# Mutating an antibody against ribosomal protein L30

The target is bacterial 50S ribosomal protein L30: MANTAGSRVLRITLKRSGIGCPRYQRETLRGLGLTRLGKTTTRHDSPSLQGRLRTVRHLIEVCEHES

The starting binder is an antibody Fv: VH: QVQLQESGPGLVKPSETLSLTCTVSGGSITSLSYEWGWIRQPPGKGLEWIGSILAGRNPFYNPSLKSRVTISVDTSKNQFSLKMNSMTAADTAVYYCARAVTLTRSGGKIKFYNYFDYWGQGTLVTVSS VL: QSALTQPPSVSGAPGQRVAISCTGSSAVNLGGNLVHWYQQLPRTAPKLLIYGNSNRPSGVPDRFSGSQSGTSASLVITGLQPEDEADYFCQSEDLSHNATVFGTGTKVTVL

Predicted structure:
Amino acid sequence: MANTAGSRVLRITLKRSGIGCPRYQRETLRGLGLTRLGKTTTRHDSPSLQGRLRTVRHLIEVCEHES
Amino acid sequence: QVQLQESGPGLVKPSETLSLTCTVSGGSITSLSYEWGWIRQPPGKGLEWIGSILAGRNPFYNPSLKSRVTISVDTSKNQFSLKMNSMTAADTAVYYCARAVTLTRSGGKIKFYNYFDYWGQGTLVTVSS
Amino acid sequence: QSALTQPPSVSGAPGQRVAISCTGSSAVNLGGNLVHWYQQLPRTAPKLLIYGNSNRPSGVPDRFSGSQSGTSASLVITGLQPEDEADYFCQSEDLSHNATVFGTGTKVTVL
């Protein structure tokens, strides 16, 4: 089932630096567009996004975006 | 009520492949809030996480077992399965399937957990000639 | 690397207080993690007892409490009852390997 336009949107904020984390975690942050502390991006929720968030969950804060 | 039920053979010969299935009722295995896991316990010993599958799509595995484990999903039957290759006597254990709460929503924030709130009854798998 | 370490056993008389420690390692740093606890009665599946360090699910008596400080977590049972005789496991995550880790387990004996 595809999560496309009209699906729930998440706001993701980088709260802790990826410095000292394994390479795959730093690459996950870069893929999410979280390149510096305090940066916020938005993404449509999906199983693929959830896997990436799970990987870096200790570095981020996630909020539901008001619709 | 969510219920989980393991099924599969109780006896496996050395070097053969274990296949177990967990049937889930009362909830969808594709929900974005949950992971579906396999945990084993050798007799008289502790719990060992084998792996989990997030939202029916994203598997995560115990690094020590990863080379011989596959977790898969059949969404039409609401089932997830464990395949473990090259079984030895050391793999004799009770095998549990379980649901993990991966995240909850409160006040517009998402909080990440990973605790197992529903467990199957467990099935003993013995590896013997 | 190293698992979550628990004492192999603790004991107490009915009505007394027992505490079970769960100690992290360099691979599983409890200071940045949540800790969960499970009770396993003989010949049964584990049951969630405490989640998110200190939260009790519905149906768990308030004589069970959890806490976390530094690199260690603790499960405390006050007013120990005969039915509390069981194995207890902590759980947390190895974030660098994205893996779930259970503690070594503690047998509680009621004297």
């Amino acid at each position: 089932m595809a999560n496309t336009a009209g699906s729930r949107v998440l706001r993701i904020t980088l709260k802790r630096s990826g410095i000292g984390c394994p390479r795959y975690q730093r690459e996950t942050l870069r893929g999410l567009g979280l390149t510096r502390l305090g940066k916020t991006t938005t993404r449509h929720d999906s199983p693929s996004l959830q896997g990436r968030l799970r990987t870096v969950r200790h570095l981020i804060e996630v909020c539901e975006h008001e619709s | 009520q969510v219920q989980l039920q393991e099924s599969g053979p109780g006896l496996v010969k050395p070097s053969e492949t274990l296949s177990l299935t967990c049937t889930v009722s009362g909830g969808s295995i594709t929900s974005l809030s949950y992971e579906w896991g396999w945990i084993r316990q050798p007799p008289g010993k502790g719990l060992e996480w084998i792996g989990s599958i997030l939202a029916g799509r994203n598997p995560f595995y115990n690094p020590s077992l990863k080379s011989r484990v596959t977790i898969s999903v059949d969404t039409s039957k609401n089932q997830f399965s464990l395949k473990m290759n090259s079984m030895t006597a050391a793999d004799t254990a009770v095998y549990y399937c379980a649901r993990a709460v991966t995240l909850t929503r409160s006040g517009g924030k998402i909080k990440f957990y990973n605790y197992f709130d529903y467990w199957g009854q467990g099935t003993l798998v013995t590896v013997s000639s | 690397q190293s698992a979550l370490t628990q004492p192999p056993s603790v004991s107490g008389a009915p009505g007394q207080r027992v505490a079970i420690s769960c100690t992290g390692s360099s691979a599983v740093n409890l200071g940045g993690n949540l800790v969960h606890w499970y009770q396993q009665l003989p010949r049964t599946a584990p049951k969630l007892l405490i989640y998110g360090n200190s939260n009790r699910p519905s149906g768990v008596p308030d004589r069970f409490s959890g806490s976390q400080s530094g690199t260690s977590a603790s499960l405390v049972i006050t007013g120990l009852q005969p039915e509390d005789e069981a194995d207890y496991f902590c759980q947390s995550e190895d974030l660098s390997h994205n893996a779930t880790v259970f503690g070594t387990g503690t047998k509680v004996t009621v004297l």

The site spans a helical face, carrying target Pro47, Gln50, Arg54 and Arg57, and a strand from Glu61 to Glu64 that pairs with the backbone of CDR-H3. CDR-L3 reaches target Tyr24 and Gln25.

Numbering is sequential along each chain, and antibody residues are marked heavy or light. All structures and outcomes come from comparing computed models, and none is measured.

## Heavy Leu103 to Arg

Would this mutation tighten the grip on the target? Yes, predicted binding strengthens, and the mutant becomes the running best. The leucine in CDR-H3 only grazes target Gln50. Arginine packs against it, hydrogen-bonds to it and forms a salt bridge with target Asp45, so a long, positive side chain seems to suit this polar patch.

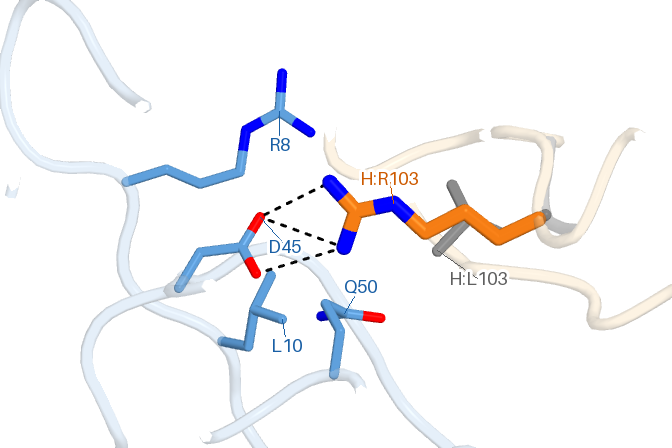
Heavy Leu103 to Arg near target Asp45 and Gln50, with the old side chain gray, the new one orange and target residues blue. In every panel, a dashed line is a polar contact in that particular model; the text follows the consensus of the predictions, so the two can differ.

## Light Leu34 to Arg

Would a colleague be right to expect poorer binding here? No, predicted binding is comparable, and the running best stands. Neither side chain at this CDR-L1 position keeps in contact with the target.

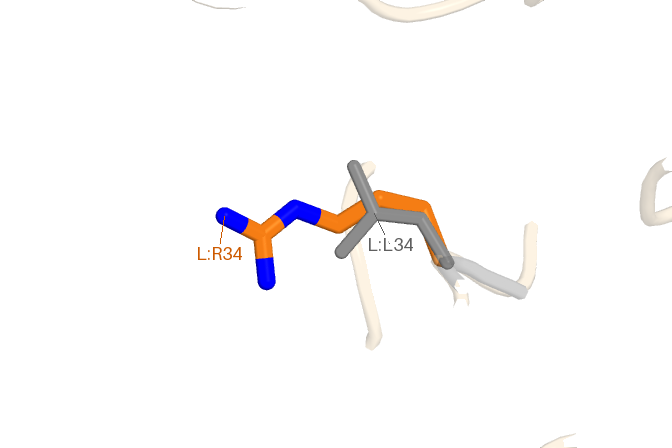
Light Leu34 to Arg, with no target residue close enough to draw.

## Heavy Leu54 to Val, heavy Arg57 to Pro, light Thr100 to Lys

Do these mutations make a better binder? No, the prediction is worse. In CDR-H2, valine touches target Pro47 instead of Gln50 and Arg54, while proline loses the arginine's contact with target Pro47. The lysine puts a positive charge beside target Arg54. Lost packing and repulsion may both contribute.

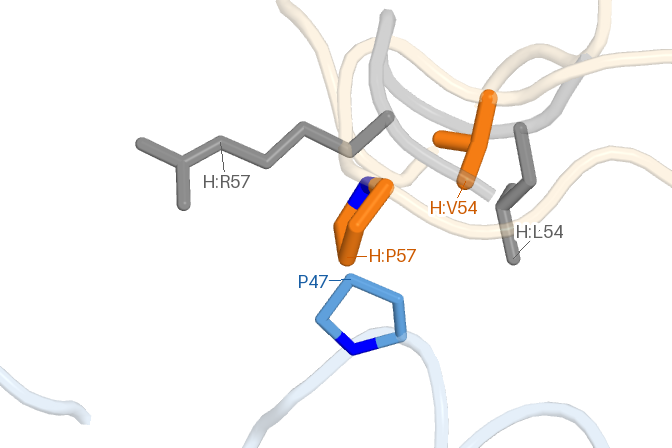
Heavy Leu54 to Val and Arg57 to Pro near target Pro47, with the old binder laid onto the new pose.

## Heavy Phe60 to Tyr, heavy Arg103 to Leu, light Gly32 to Arg

Does this trio strengthen or weaken the complex? It is predicted to weaken it greatly. The mutant cannot be placed reliably, so its contacts are unknown. It undoes the helpful arginine, alters a ring resting on target Arg54 and enlarges a glycine that had no lasting contact, but the blame cannot be apportioned.

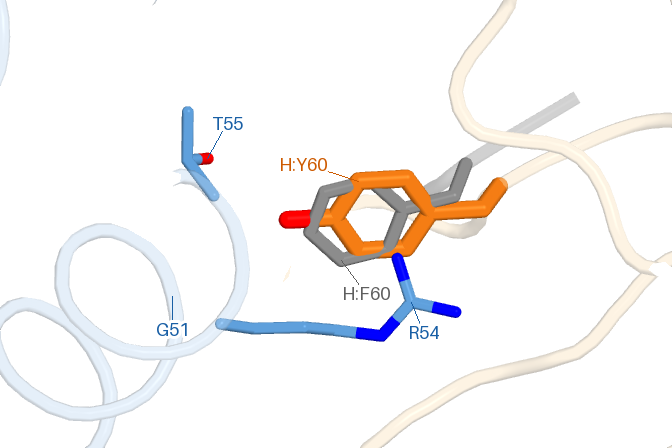
Heavy Phe60 to Tyr near target Gly51, Arg54 and Thr55.

## Heavy Ala55 to Thr

Is there any binding penalty? None is predicted, and no bonus either, so alanine stays. It sits against target Pro47, which threonine only brushes. Neighboring CDR-H2 residues gain some contacts and lose others, perhaps evening things out.

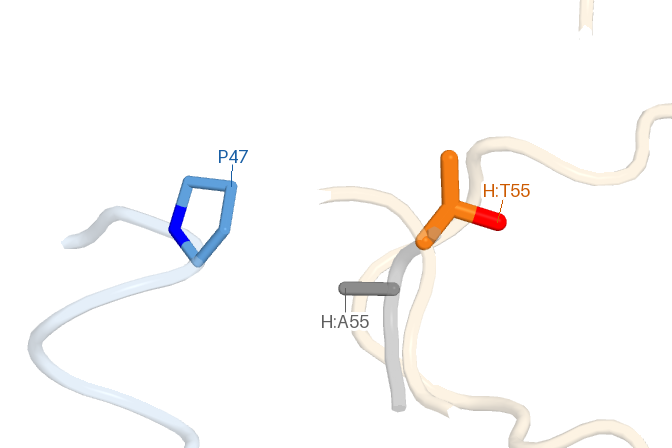
Heavy Ala55 to Thr beside target Pro47.

## Heavy Thr30 to Val, heavy Asn114 to His, light Ser96 to Gly

Would these mutations firm up the grip? No, predicted binding stays roughly level, and none is kept. Histidine gains a hydrogen bond to target Arg54. Glycine keeps the serine's backbone bond to target Tyr24 but loses its packing against Pro22. Heavy position 30 stays out of the interface.

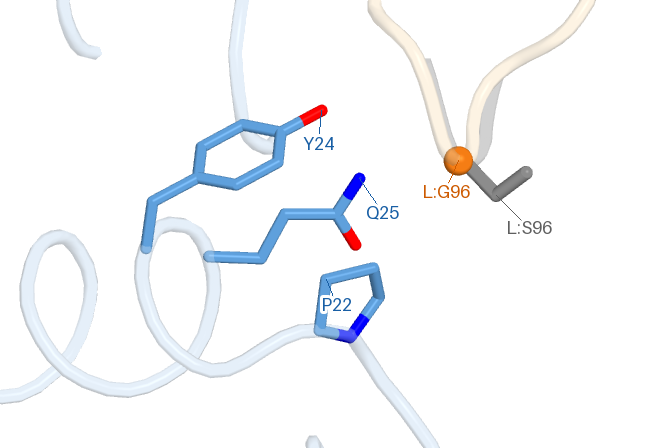
Light Ser96 to Gly near target Pro22, Tyr24 and Gln25.

## Heavy Phe60 to Gln, light Glu93 to Gln, light Thr100 to Asp

Is it fair to suspect poorer binding than the running best? Yes, the prediction is worse. Heavy Gln60 still lies against target Arg54, but light Asp100 forms no lasting contact. At light position 93, a salt bridge to target Arg57 becomes a hydrogen bond, plausibly part of the cost.

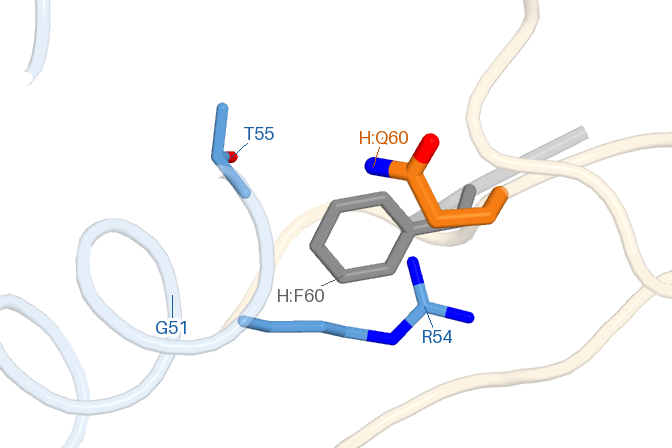
Heavy Phe60 to Gln near target Gly51, Arg54 and Thr55.

## Heavy Leu32 to Asn, heavy Ala55 to Met, light Asn98 to Asp

Is this mutant a better binder? No, it is predicted to be far worse. Heavy Leu32 in CDR-H1 covers target Asp45, Ser46, Pro47 and Gln50, whereas asparagine holds only the last. Methionine hardly meets target Pro47. Light Asp98 gains salt bridges to target Arg54 and Arg57, but they do not rescue the combination.

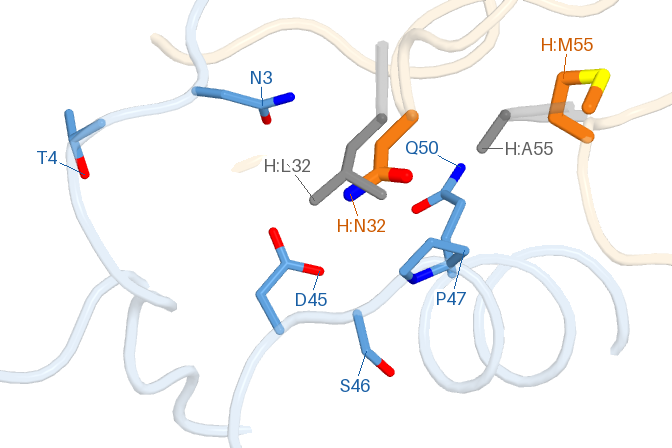
Heavy Leu32 to Asn and Ala55 to Met near target Asp45, Ser46, Pro47 and Gln50.

## Heavy Ile110 to Leu, heavy Asn114 to Glu, light Leu95 to Ile

Does the complex get stronger or weaker? Much weaker in the prediction, with no trustworthy arrangement to inspect. In the running best, heavy Ile110 nestles against target Leu10 and Val62, light Leu95 meets target His58, and heavy Asn114 skims target Arg54. Altered branching or the new charge could be responsible.

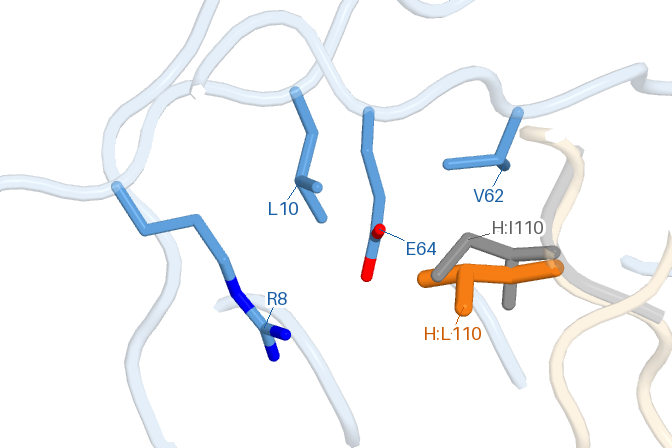
Heavy Ile110 to Leu near target Leu10, Val62 and Glu64.

## Heavy Arg103 to Glu, light Leu95 to Ile, light Thr100 to Asn

Do these mutations carry a penalty? Yes, predicted binding falls. Glutamate pairs with target Arg8 but gives up Asp45 and Gln50, which may be a poor trade. Isoleucine keeps the contact with target His58 and loses the backbone bond to Gln25. Asparagine, like threonine, only grazes target Arg54.

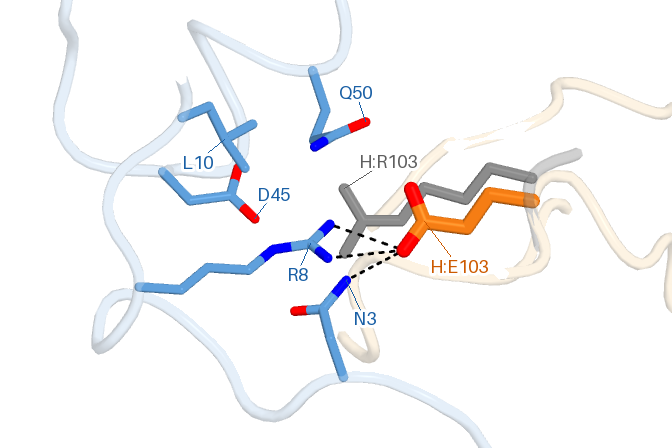
Heavy Arg103 to Glu near target Arg8, Asp45 and Gln50.

## Heavy Arg103 to Tyr

Would tyrosine strengthen the grip? No, the predicted grip weakens. Tyrosine preserves the packing and hydrogen bond with target Gln50 but cannot form the salt bridge to Asp45. As a lone mutation, it suggests that arginine's charge matters, although other contacts shift too.

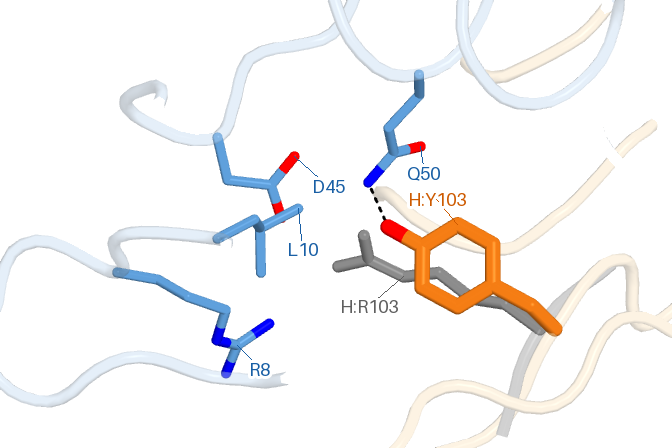
Heavy Arg103 to Tyr near target Asp45 and Gln50.

## Heavy Phe112 to His

Is a skeptic right that this mutant binds more poorly? Yes, far more poorly in the prediction, and it finds no dependable placement. Phenylalanine rests against target Leu53, Arg57 and Val62. A smaller, more polar ring probably suits that largely hydrophobic patch badly.

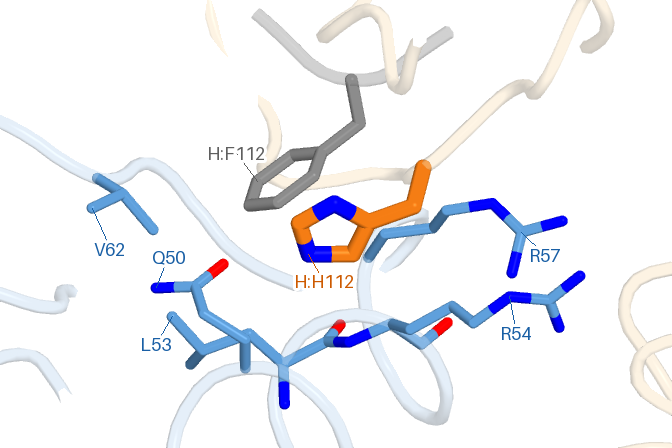
Heavy Phe112 to His, laid onto the earlier pose, near target Leu53, Arg57 and Val62.

## Heavy Leu32 to His, heavy Arg103 to Thr, light Leu95 to Tyr

Does this set improve the binder? No, the prediction is far worse. The antibody shifts, and both heavy positions lose their hold around target Asp45 and Gln50, a likely source of the damage. Tyrosine retains the leucine's contacts and adds packing against target Arg57.

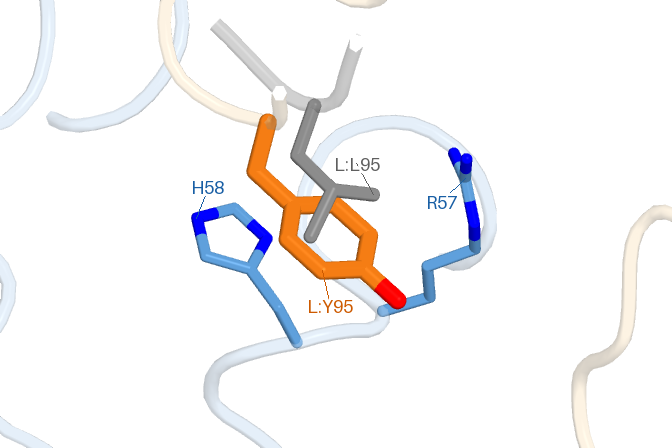
Light Leu95 to Tyr near target Arg57 and His58.

## Light Ser96 to Asn

Does asparagine strengthen or weaken the complex? It strengthens the modelled complex and joins heavy Arg103 in the running best. Both residues touch target Pro22 and make a backbone hydrogen bond to Tyr24, so the contacts do not explain the gain.

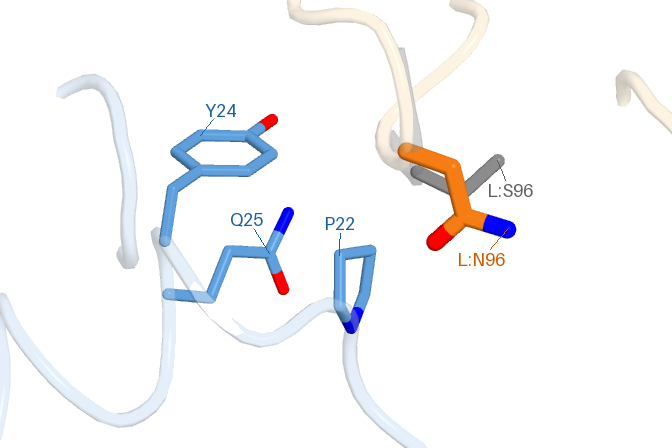
Light Ser96 to Asn near target Pro22, Tyr24 and Gln25.

## Heavy Leu32 to Val, light Leu34 to Arg, light Asn98 to Glu

Is there a cost to binding? Yes, a large predicted one. Valine loses nearly all the leucine's packing, and light Arg34 again makes no lasting contact. Glutamate exchanges hydrogen bonds to target Arg54, Thr55 and Arg57 for packing against Tyr24.

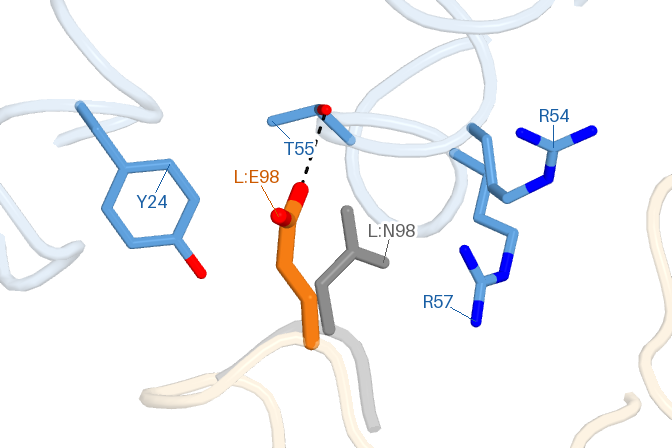
Light Asn98 to Glu near target Tyr24, Arg54, Thr55 and Arg57.

## Heavy Arg57 to Gly, light Leu95 to Ala, light Asn98 to Glu

Would these mutations tighten the grip? Yes, predicted binding strengthens, and all three are kept. Glycine lets go of target Pro47, and alanine of target Gln25 and His58. Glutamate hydrogen-bonds to target Tyr24 and keeps a backbone bond to Arg54.

New backbone bonds link heavy Leu32 and Tyr34 to target Gln50, and light Asn96 to target Gln25. Smaller side chains may let the loops settle differently, though no single mutation can claim the gain. Since light Glu98 is tolerated here, heavy Val32 becomes the likelier culprit in the previous mutant.

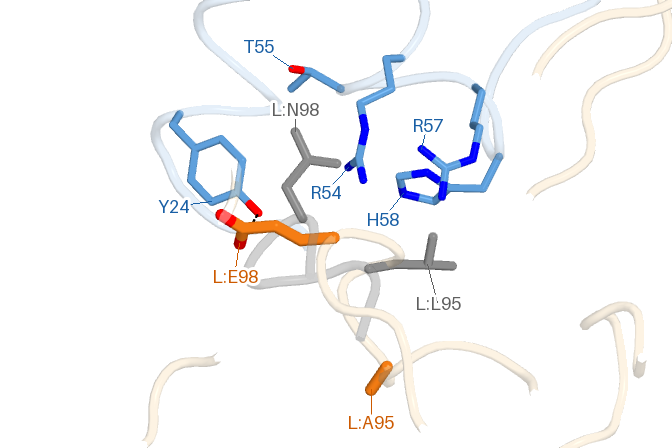
Light Asn98 to Glu and Leu95 to Ala near target Tyr24, Arg54 and His58.

## What this target wants

The overall best carries heavy Arg57 to Gly and Leu103 to Arg, plus light Leu95 to Ala, Ser96 to Asn and Asn98 to Glu. It is predicted to bind far better than the start.

Its sequence is: VH: QVQLQESGPGLVKPSETLSLTCTVSGGSITSLSYEWGWIRQPPGKGLEWIGSILAGGNPFYNPSLKSRVTISVDTSKNQFSLKMNSMTAADTAVYYCARAVTRTRSGGKIKFYNYFDYWGQGTLVTVSS VL: QSALTQPPSVSGAPGQRVAISCTGSSAVNLGGNLVHWYQQLPRTAPKLLIYGNSNRPSGVPDRFSGSQSGTSASLVITGLQPEDEADYFCQSEDANHEATVFGTGTKVTVL

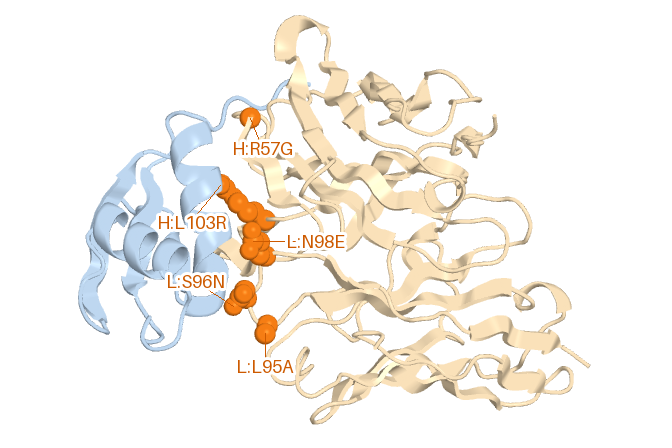
The final complex, with the target pale blue, the binder pale orange and the mutated side chains as orange spheres.

The predictions most clearly favor a long, positive side chain at heavy 103 to reach target Asp45, and a hydrophobic ring at heavy 112 against target Leu53 and Val62. They also prefer asparagine to serine at light 96, for reasons that remain unclear.

Combined mutations give less certain support to leucine at heavy 32 and 54 for packing on the helical face, isoleucine at heavy 110 against the strand, and an acid at light 93 facing target Arg57. Small residues are accepted at heavy 57 and light 95. Salt bridges from heavy Glu35, Arg105 and Lys109 to target Arg54, Glu64 and Glu61, respectively, appear in both the starting and final designs but are untested.

The predictions argue against removing the positive charge at heavy 103 or putting histidine at heavy 112, and more tentatively against replacing heavy Leu32 or placing lysine beside target Arg54. They also caution against judging by one new bond, since a mutant can gain salt bridges and still fare much worse.